Reading a nanobody interface on Mut7-C ubiquitin, one substitution at a time

The target is Mut7-C ubiquitin from Bacillota, and the sequence used here may be one domain of a longer protein. The binder, a nanobody, covers a surface with three parts. One is a largely nonpolar patch around F40, P50 and L65. The second is a strand edge running through K104, I105, I106 and N107, with the aromatic ring of F103 beside it. The third is a set of charged residues, D49, E54, D66 and R87, scattered around the other two. Nobody has measured any of what follows: the structures are predicted, and each effect on binding is a judgment computed from how a structure prediction model rated the interface.

Target sequence: MCGKSNKIEIRGFLQLDSYIRKKYGSMPVFLEVEGPLSGFELAYRMGIDPQDVEVIFVNGFVQGLDYTINPGDRMAFLPPGCPGPYRIALGFYGKNQDNEANFKIINRKKK

Starting nanobody: QVQLQESGGGLVQAGGSLRLSCTVSGRTEDVYRLGWFRQAAGKGREFVAAMRWRDGSTYHTDSVKGRFTISKDSAKNTMYLQMNSLKPEDTAVYYCAHIIGFDVRLRIVVVDNWGQGTQVTVSS

This is the structural model for those sequences.
Amino acid sequence: MCGKSNKIEIRGFLQLDSYIRKKYGSMPVFLEVEGPLSGFELAYRMGIDPQDVEVIFVNGFVQGLDYTINPGDRMAFLPPGCPGPYRIALGFYGKNQDNEANFKIINRKKK
Amino acid sequence: QVQLQESGGGLVQAGGSLRLSCTVSGRTEDVYRLGWFRQAAGKGREFVAAMRWRDGSTYHTDSVKGRFTISKDSAKNTMYLQMNSLKPEDTAVYYCAHIIGFDVRLRIVVVDNWGQGTQVTVSS
Repeated sequence: MCGKSNKIEIRGFLQLDSYIRKKYGSMPVFLEVEGPLSGFELAYRMGIDPQDVEVIFVNGFVQGLDYTINPGDRMAFLPPGCPGPYRIALGFYGKNQDNEANFKIINRKKK
Repeated sequence: QVQLQESGGGLVQAGGSLRLSCTVSGRTEDVYRLGWFRQAAGKGREFVAAMRWRDGSTYHTDSVKGRFTISKDSAKNTMYLQMNSLKPEDTAVYYCAHIIGFDVRLRIVVVDNWGQGTQVTVSS
């Protein structure tokens, strides 16, 4: 499989998987892009309401929807209710599986 | 950028109630999720509750579930935190934040902007 630097590899889970398969006819989808775009912009382009997305995975790491996705990146849209095993099986889950009750806060802007 | 201003903090006796407000300004069309966080003296900042702006659906951590309630007034671009049955351990600086990633199962919340905070002190 050729790594196309002008395309983004895109997956979705649960209802987003079904949506993307129906609209684009495949999973994953490789969308041609002319340059970087945010997770919000990509969702909008694909007809996905960002409010239905909890986080995105980009190249195996959890990111917020404001994260810039570059041509050649591999990413996934994760809606509510996505099981942990799906995340692990796809290799997007980071090396730290957090079982704690407390939320880890990822701070985009630091004080 | 979404800008946030908290108000409504103060001193209250244990068992009492207090309502915090978070007024949103700037690019309000970009509001995705809002949340409340708190930081007790000498401790790290912790997540308290979140609301999806589109439909007002909420999530509360176990420590505040049943006692704290998030609501909104969309016409005023304001989120509220109603705090009932307050305990001394609820004493903290409370922060409002714009949340741009939220996953309950991964226990992850991604924040792009914070308010300046409002002090809540619960005396015994």

Binder residues are numbered sequentially along the chain shown, not by an antibody scheme. In the starting model, the CDR3 loop does most of the work. Its residues 107, 109 and 111 pair backbone to backbone with the target's strand edge, while F102 packs on F103. From CDR1, Y32 rests on F40, P50, Q51 and L65, and from CDR2, R54 forms salt bridges with D49 and D52. Each round below is compared with the incumbent, the best-ranked design so far.

The first round pairs Y32→F in CDR1 with L106→F in CDR3. The double variant ranks level with the incumbent, which stays. Y32 had hydrogen-bonded to the target's backbone at P50 and V53; F32 has no hydroxyl and packs instead on Y44, G47, I48 and D49. L106 moves from F57 and R87 to F92 as phenylalanine. The whole pose shifts, and R52 picks up a salt bridge with D49 as R54 loses its own, so the modelled gains and losses may roughly cancel.

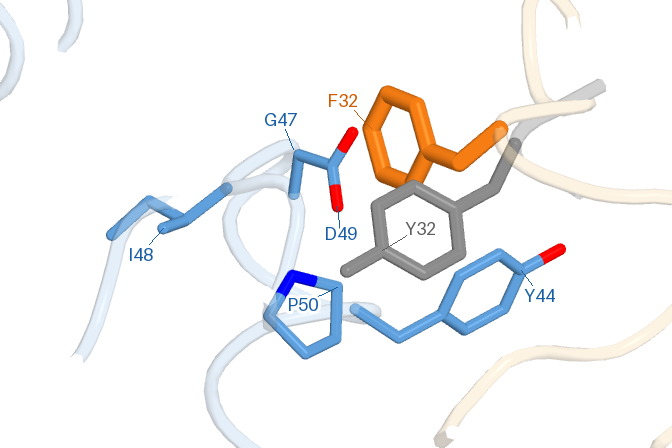
Y32→F, with the old side chain in gray, the new one in orange and target residues Y44, G47, I48, D49 and P50 in blue. Dashes in these pictures mark polar contacts in a single prediction; only those that persist from model to model count as bonds in the text.

The next round joins two CDR3 substitutions, I100→V and D103→E. The pair ranks higher and becomes the incumbent. V100 keeps its backbone pairing with L65 and its packing on D66, and adds contact with F40. E103 still sits close to E54, an acid beside an acid, and no longer makes the salt bridge that D103 had with R87. The new nonpolar contact at F40 may help, but the two changes were not tested apart.

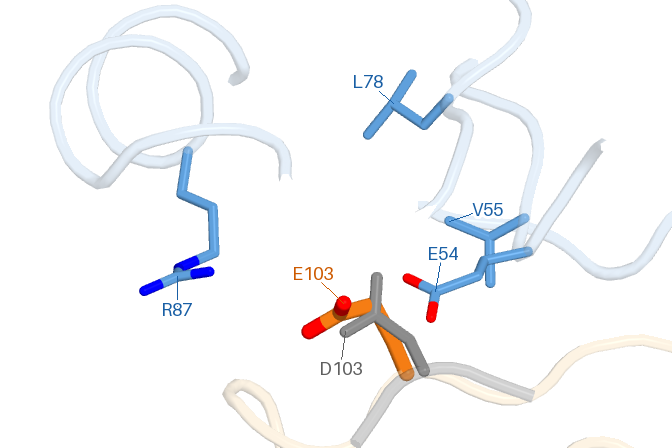
D103→E beside target residues E54, V55, L78 and R87.

V100→I/V109→I follows, both in CDR3. This variant ranks lower, and the incumbent stays. V100 touches F40 and D66, and V109 packs on F103 and I105 while pairing with the strand at K104 and I106. The model places neither isoleucine reliably, so there are no new contacts to read. Isoleucine was already present at 100 in the starting design, which makes the bulkier residue at 109 a possible culprit, though not a proven one.

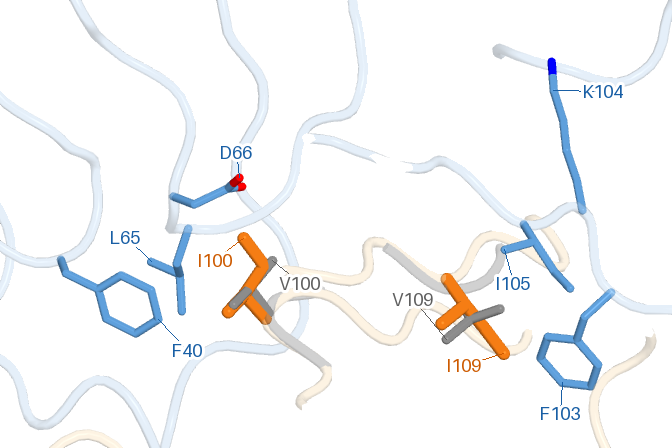
V100→I and V109→I near target residues F40, L65, D66, F103, K104 and I105.

Next comes a single CDR3 substitution, R107→Y. It ranks lower, so R107 remains. The arginine packs on F103 and pairs through its backbone with K104. The tyrosine has no dependable modelled position, and nothing in the contacts says why an aromatic residue should fare worse beside F103.

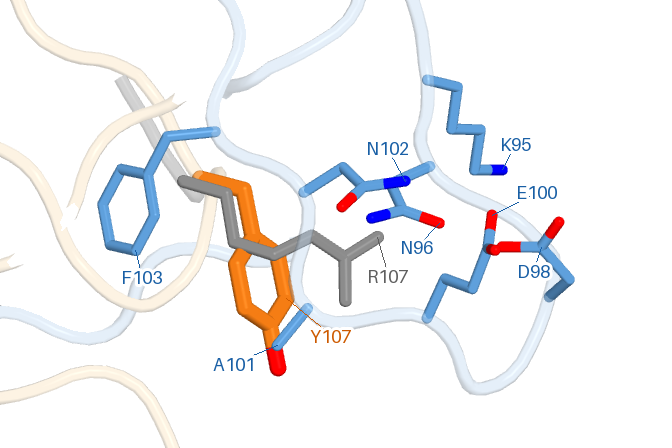
R107→Y and the target loop residues K95, N96, D98, E100, A101, N102 and F103.

At F102, also in CDR3, the substitution is F102→H. The modelled interaction gets weaker, and the incumbent is kept. F102 packs on the target's F103 and pairs backbone to backbone with E54. Histidine is more polar than phenylalanine, which probably suits a neighbor like F103 less well, although the model gives no trustworthy placement for it.

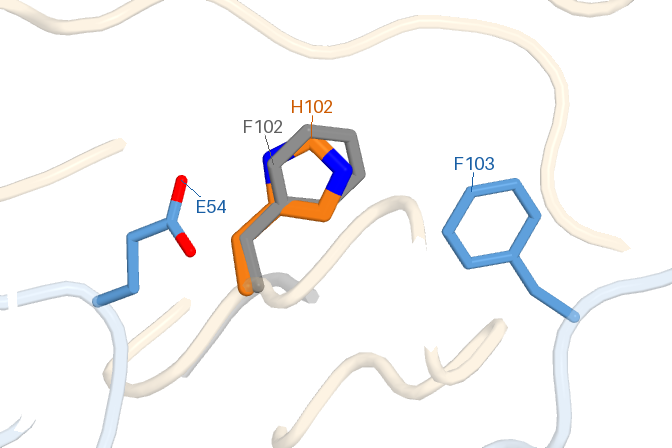
F102→H beside target residues E54 and F103.

R107→S/I108→P changes two neighbors in CDR3. The result ranks far lower and is dropped. R107 contributes packing on F103 and a backbone pairing with K104; I108 makes only light contact with V62, F103, K104 and I106. Proline restricts the backbone, a likely liability in a stretch that pairs with the target's strand, but the serine could share the blame.

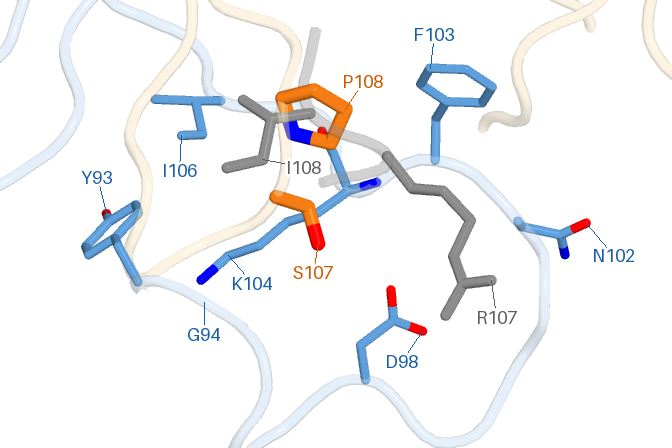
R107→S and I108→P near target residues Y93, G94, D98, N102, F103, K104 and I106.

G101→R puts a large, charged side chain where CDR3 had none. It ranks about even with the incumbent, which stands. Glycine and arginine alike make only slight contact with E54 and V55. The pose moves, and hydrogen bonds from V31 and Y32 to Q51 and V53 disappear, yet the prediction hardly changes; the contacts do not explain why.

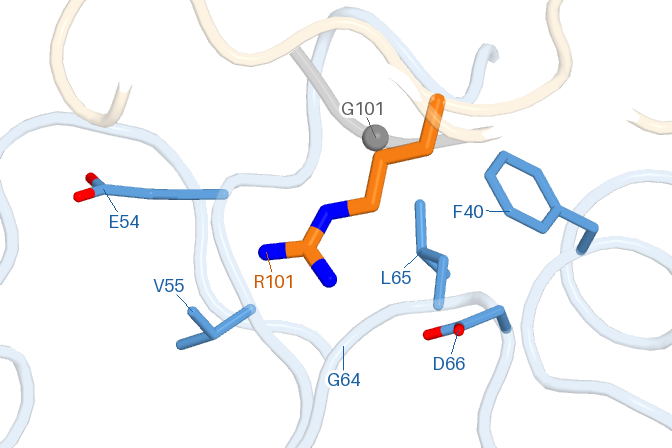
G101→R near target residues F40, E54, V55, G64, L65 and D66.

Y32→A/R52→S trims one side chain in CDR1 and one in CDR2. The ranking is essentially unchanged, and the incumbent carries on. Y32 had packed on F40, P50, Q51 and L65, and R52 on Q51, with hydrogen bonds from both. Their replacements make no lasting contact, and R54 loses its salt bridge with D49 as the pose shifts. That so much contact can go at so little computed cost suggests this region is not where the prediction is most sensitive.

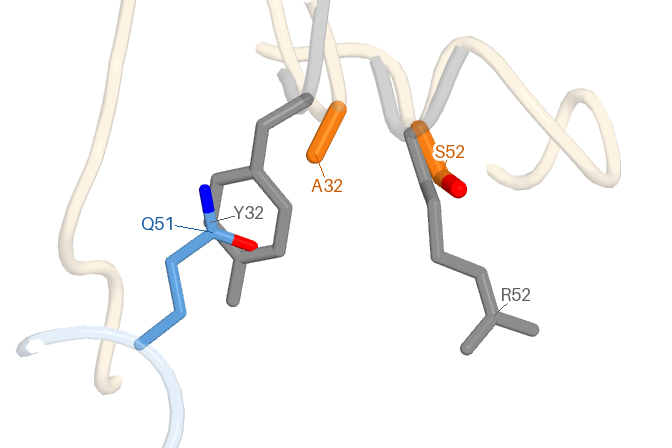
Y32→A and R52→S beside target residue Q51.

The next CDR3 pair is G101→P/R107→Y. It ranks far lower and is set aside. G101 lies lightly against E54, V55 and G64, while R107 packs on F103. Tyrosine at 107 had already ranked lower alone; the drop is larger here, so the rigid proline probably adds harm of its own.

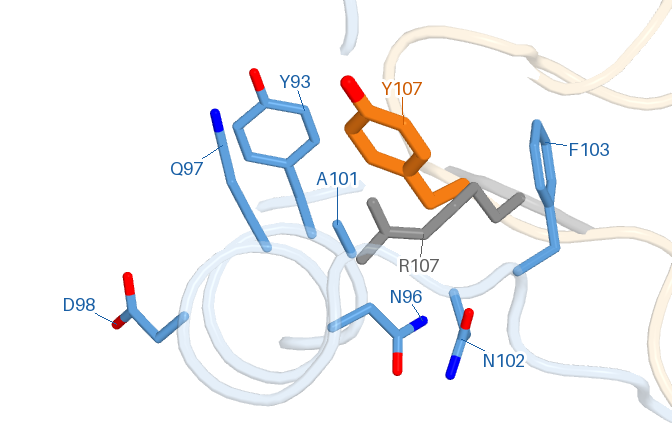
R107→Y near target residues Y93, N96, Q97, D98, A101, N102 and F103.

R54→S/R107→H spans CDR2 and CDR3. It ranks lower, leaving the incumbent in place. R54 forms salt bridges with D49 and D52, which an uncharged serine cannot do, and that loss may contribute. The histidine at 107 changes at the same time, however, and neither new residue is confidently placed.

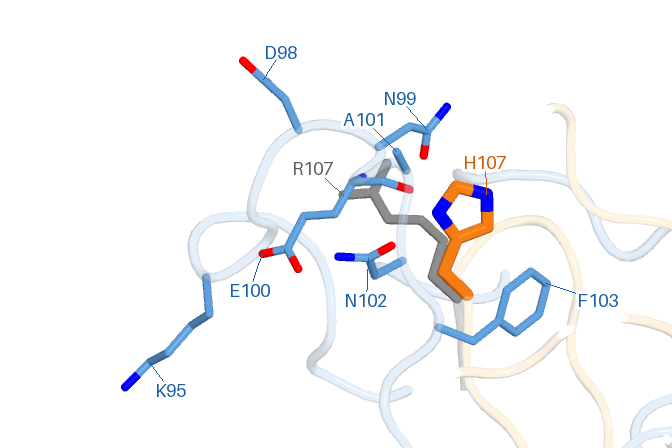
R107→H near target residues K95, D98, N99, E100, A101, N102 and F103.

F102→N returns to the phenylalanine in CDR3. It too ranks lower, and F102 stays. Asparagine is polar and has no aromatic ring to set against the target's F103, so the likely reason matches the one offered for histidine, again without a reliable pose to confirm it.

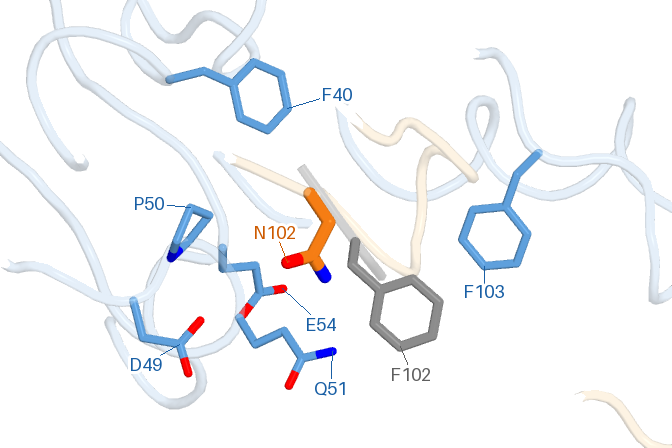
F102→N near target residues F40, D49, P50, Q51, E54 and F103.

E103→S/R105→N replaces two charged CDR3 residues with small polar ones. The pair ranks higher and becomes the incumbent. E103 had sat near E54 and R105 near R87, each facing its own charge. S103 now hydrogen-bonds to E54, while N105 only grazes G81 and C82. Relief from the two like-charge pairings is a reasonable inference, though the share owed to each substitution is unknown.

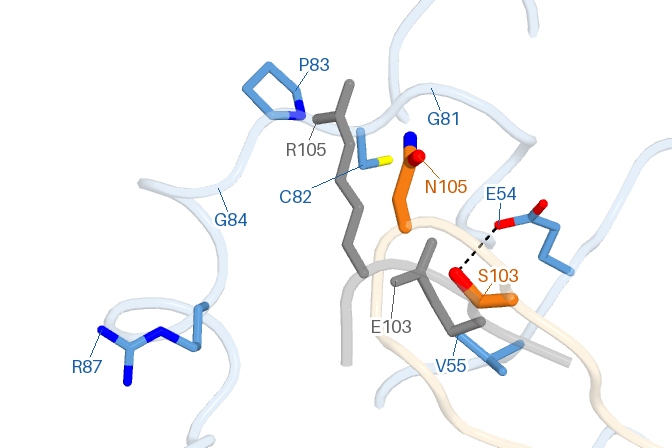
E103→S and R105→N near target residues E54, V55, G81, C82, P83, G84 and R87.

R54→Y tests the CDR2 arginine alone. The modelled interaction gets weaker, and the incumbent keeps R54. The arginine had a salt bridge with D49 and packed on Q51; tyrosine makes no steady contact with the target. Losing a positive charge opposite an acid is the probable cause.

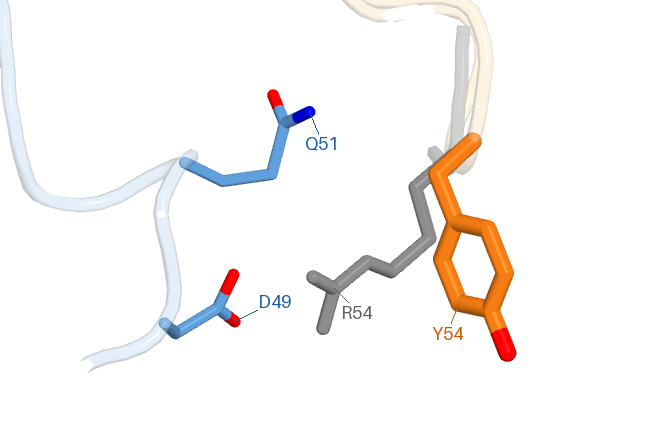
R54→Y near target residues D49 and Q51.

R107→T/V110→K alters two CDR3 positions along the strand edge. It ranks far lower and goes no further. R107 had packed on E100 and F103, and V110 on G64 and I106. A charged lysine is a poor match for nonpolar I106, which may account for part of the fall, but threonine changes position 107 as well.

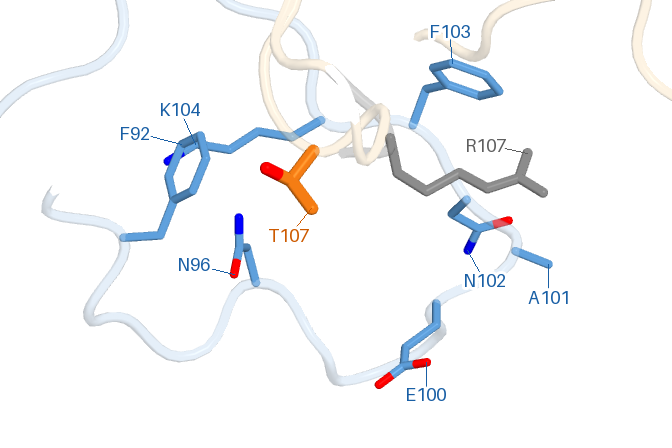
R107→T near target residues F92, N96, E100, A101, N102, F103 and K104.

Y59→F/G101→D combines a CDR2 substitution with one in CDR3. It ranks lower, and the incumbent is retained. F59 still packs on F103 as Y59 did. D101 touches L65 only lightly, while neighboring V100 loses its contacts with F40, L65 and D66. Adding a negative charge near the acids E54 and D66 may be unfavorable, though the pair was not separated.

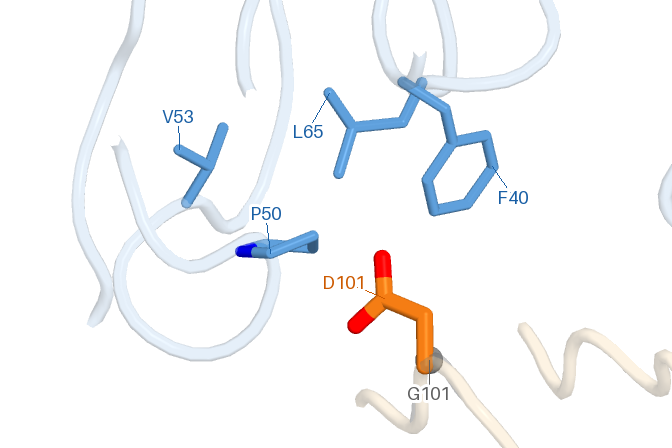
G101→D near target residues F40, P50, V53 and L65.

V110→A shortens a CDR3 side chain. It ranks higher and becomes the incumbent. A110 keeps V110's packing on I106 but gives up G64, while V104 regains contact with F103 and D112 lets go of R108. These mixed changes do not clearly explain the gain; they show only that the prediction does not need the larger side chain.

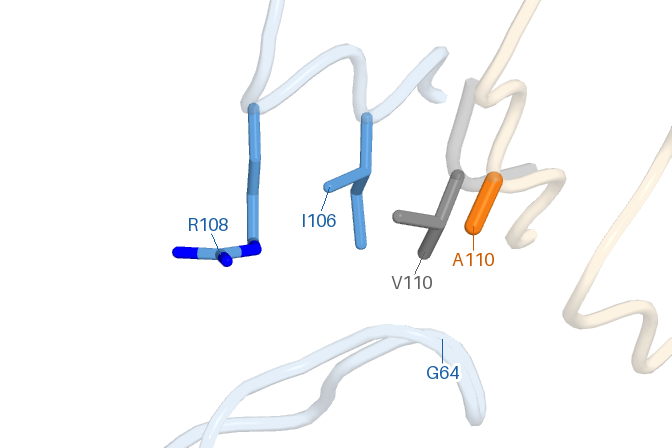
V110→A near target residues G64, I106 and R108.

V31→I/R107→Y joins a CDR1 substitution to one in CDR3. It ranks higher and becomes the incumbent. I31 touches Q51 as lightly as V31 did. Y107 keeps the backbone pairing with K104 and the packing on F103, and adds contact with R87. Tyrosine ranked lower here earlier, when residues 103, 105 and 110 were different and V31 was in place, so its value seems to depend on its surroundings; which difference matters is unresolved.

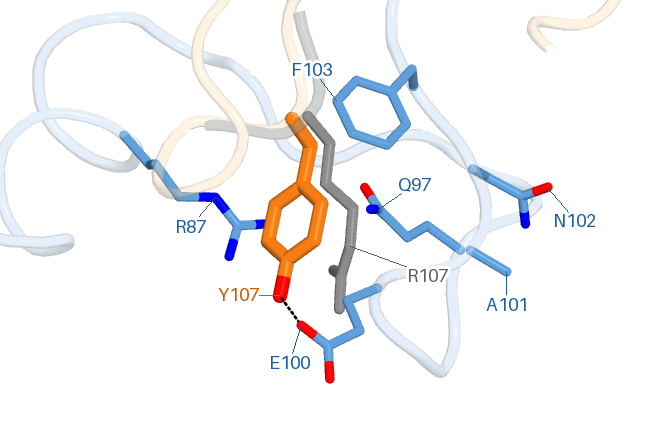
R107→Y near target residues R87, Q97, E100, A101, N102 and F103.

That design is the overall best, and it ranks far higher than the start. It carries V31→I, I100→V, D103→S, R105→N, R107→Y and V110→A.

Final nanobody: QVQLQESGGGLVQAGGSLRLSCTVSGRTEDIYRLGWFRQAAGKGREFVAAMRWRDGSTYHTDSVKGRFTISKDSAKNTMYLQMNSLKPEDTAVYYCAHIVGFSVNLYIVAVDNWGQGTQVTVSS

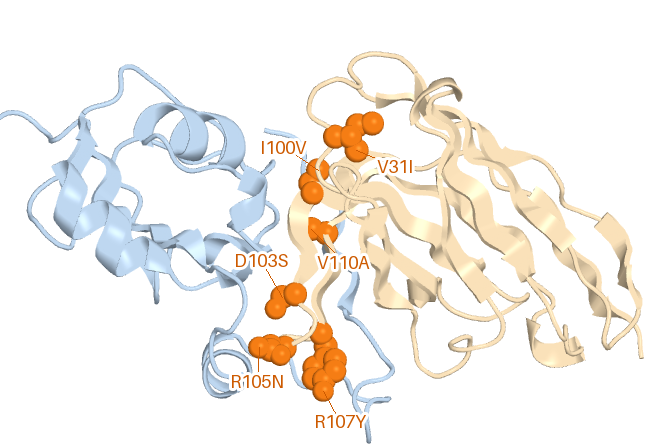
The whole final complex, with the target in pale blue, the binder in pale orange and the changed side chains as orange spheres.

What this target wants, as far as the predictions favor anything, is a CDR3 that lies along its strand edge and keeps its backbone pairing. Position 102 should stay phenylalanine against F103, since both polar replacements ranked lower. Position 54 should stay arginine, facing D49. Near E54, a small polar residue at 103 is favored over an acid, and at 105 asparagine over an arginine close to R87, though those two changed together. Valine serves at 100 and 109, with the case against isoleucine at 109 only suggestive. Position 110 favors a small nonpolar side chain, and lysine there is suspect. Position 107 accepts tyrosine only in the later setting; serine, threonine and histidine all appeared in lower-ranked pairs. Proline at 101 or 108 is best avoided, as is an acid at 101, with the caution that each was tried alongside another change. Positions 32 and 52 make many contacts, yet the predictions tolerate their loss, a reminder that a long list of contacts does not by itself mark a residue as essential.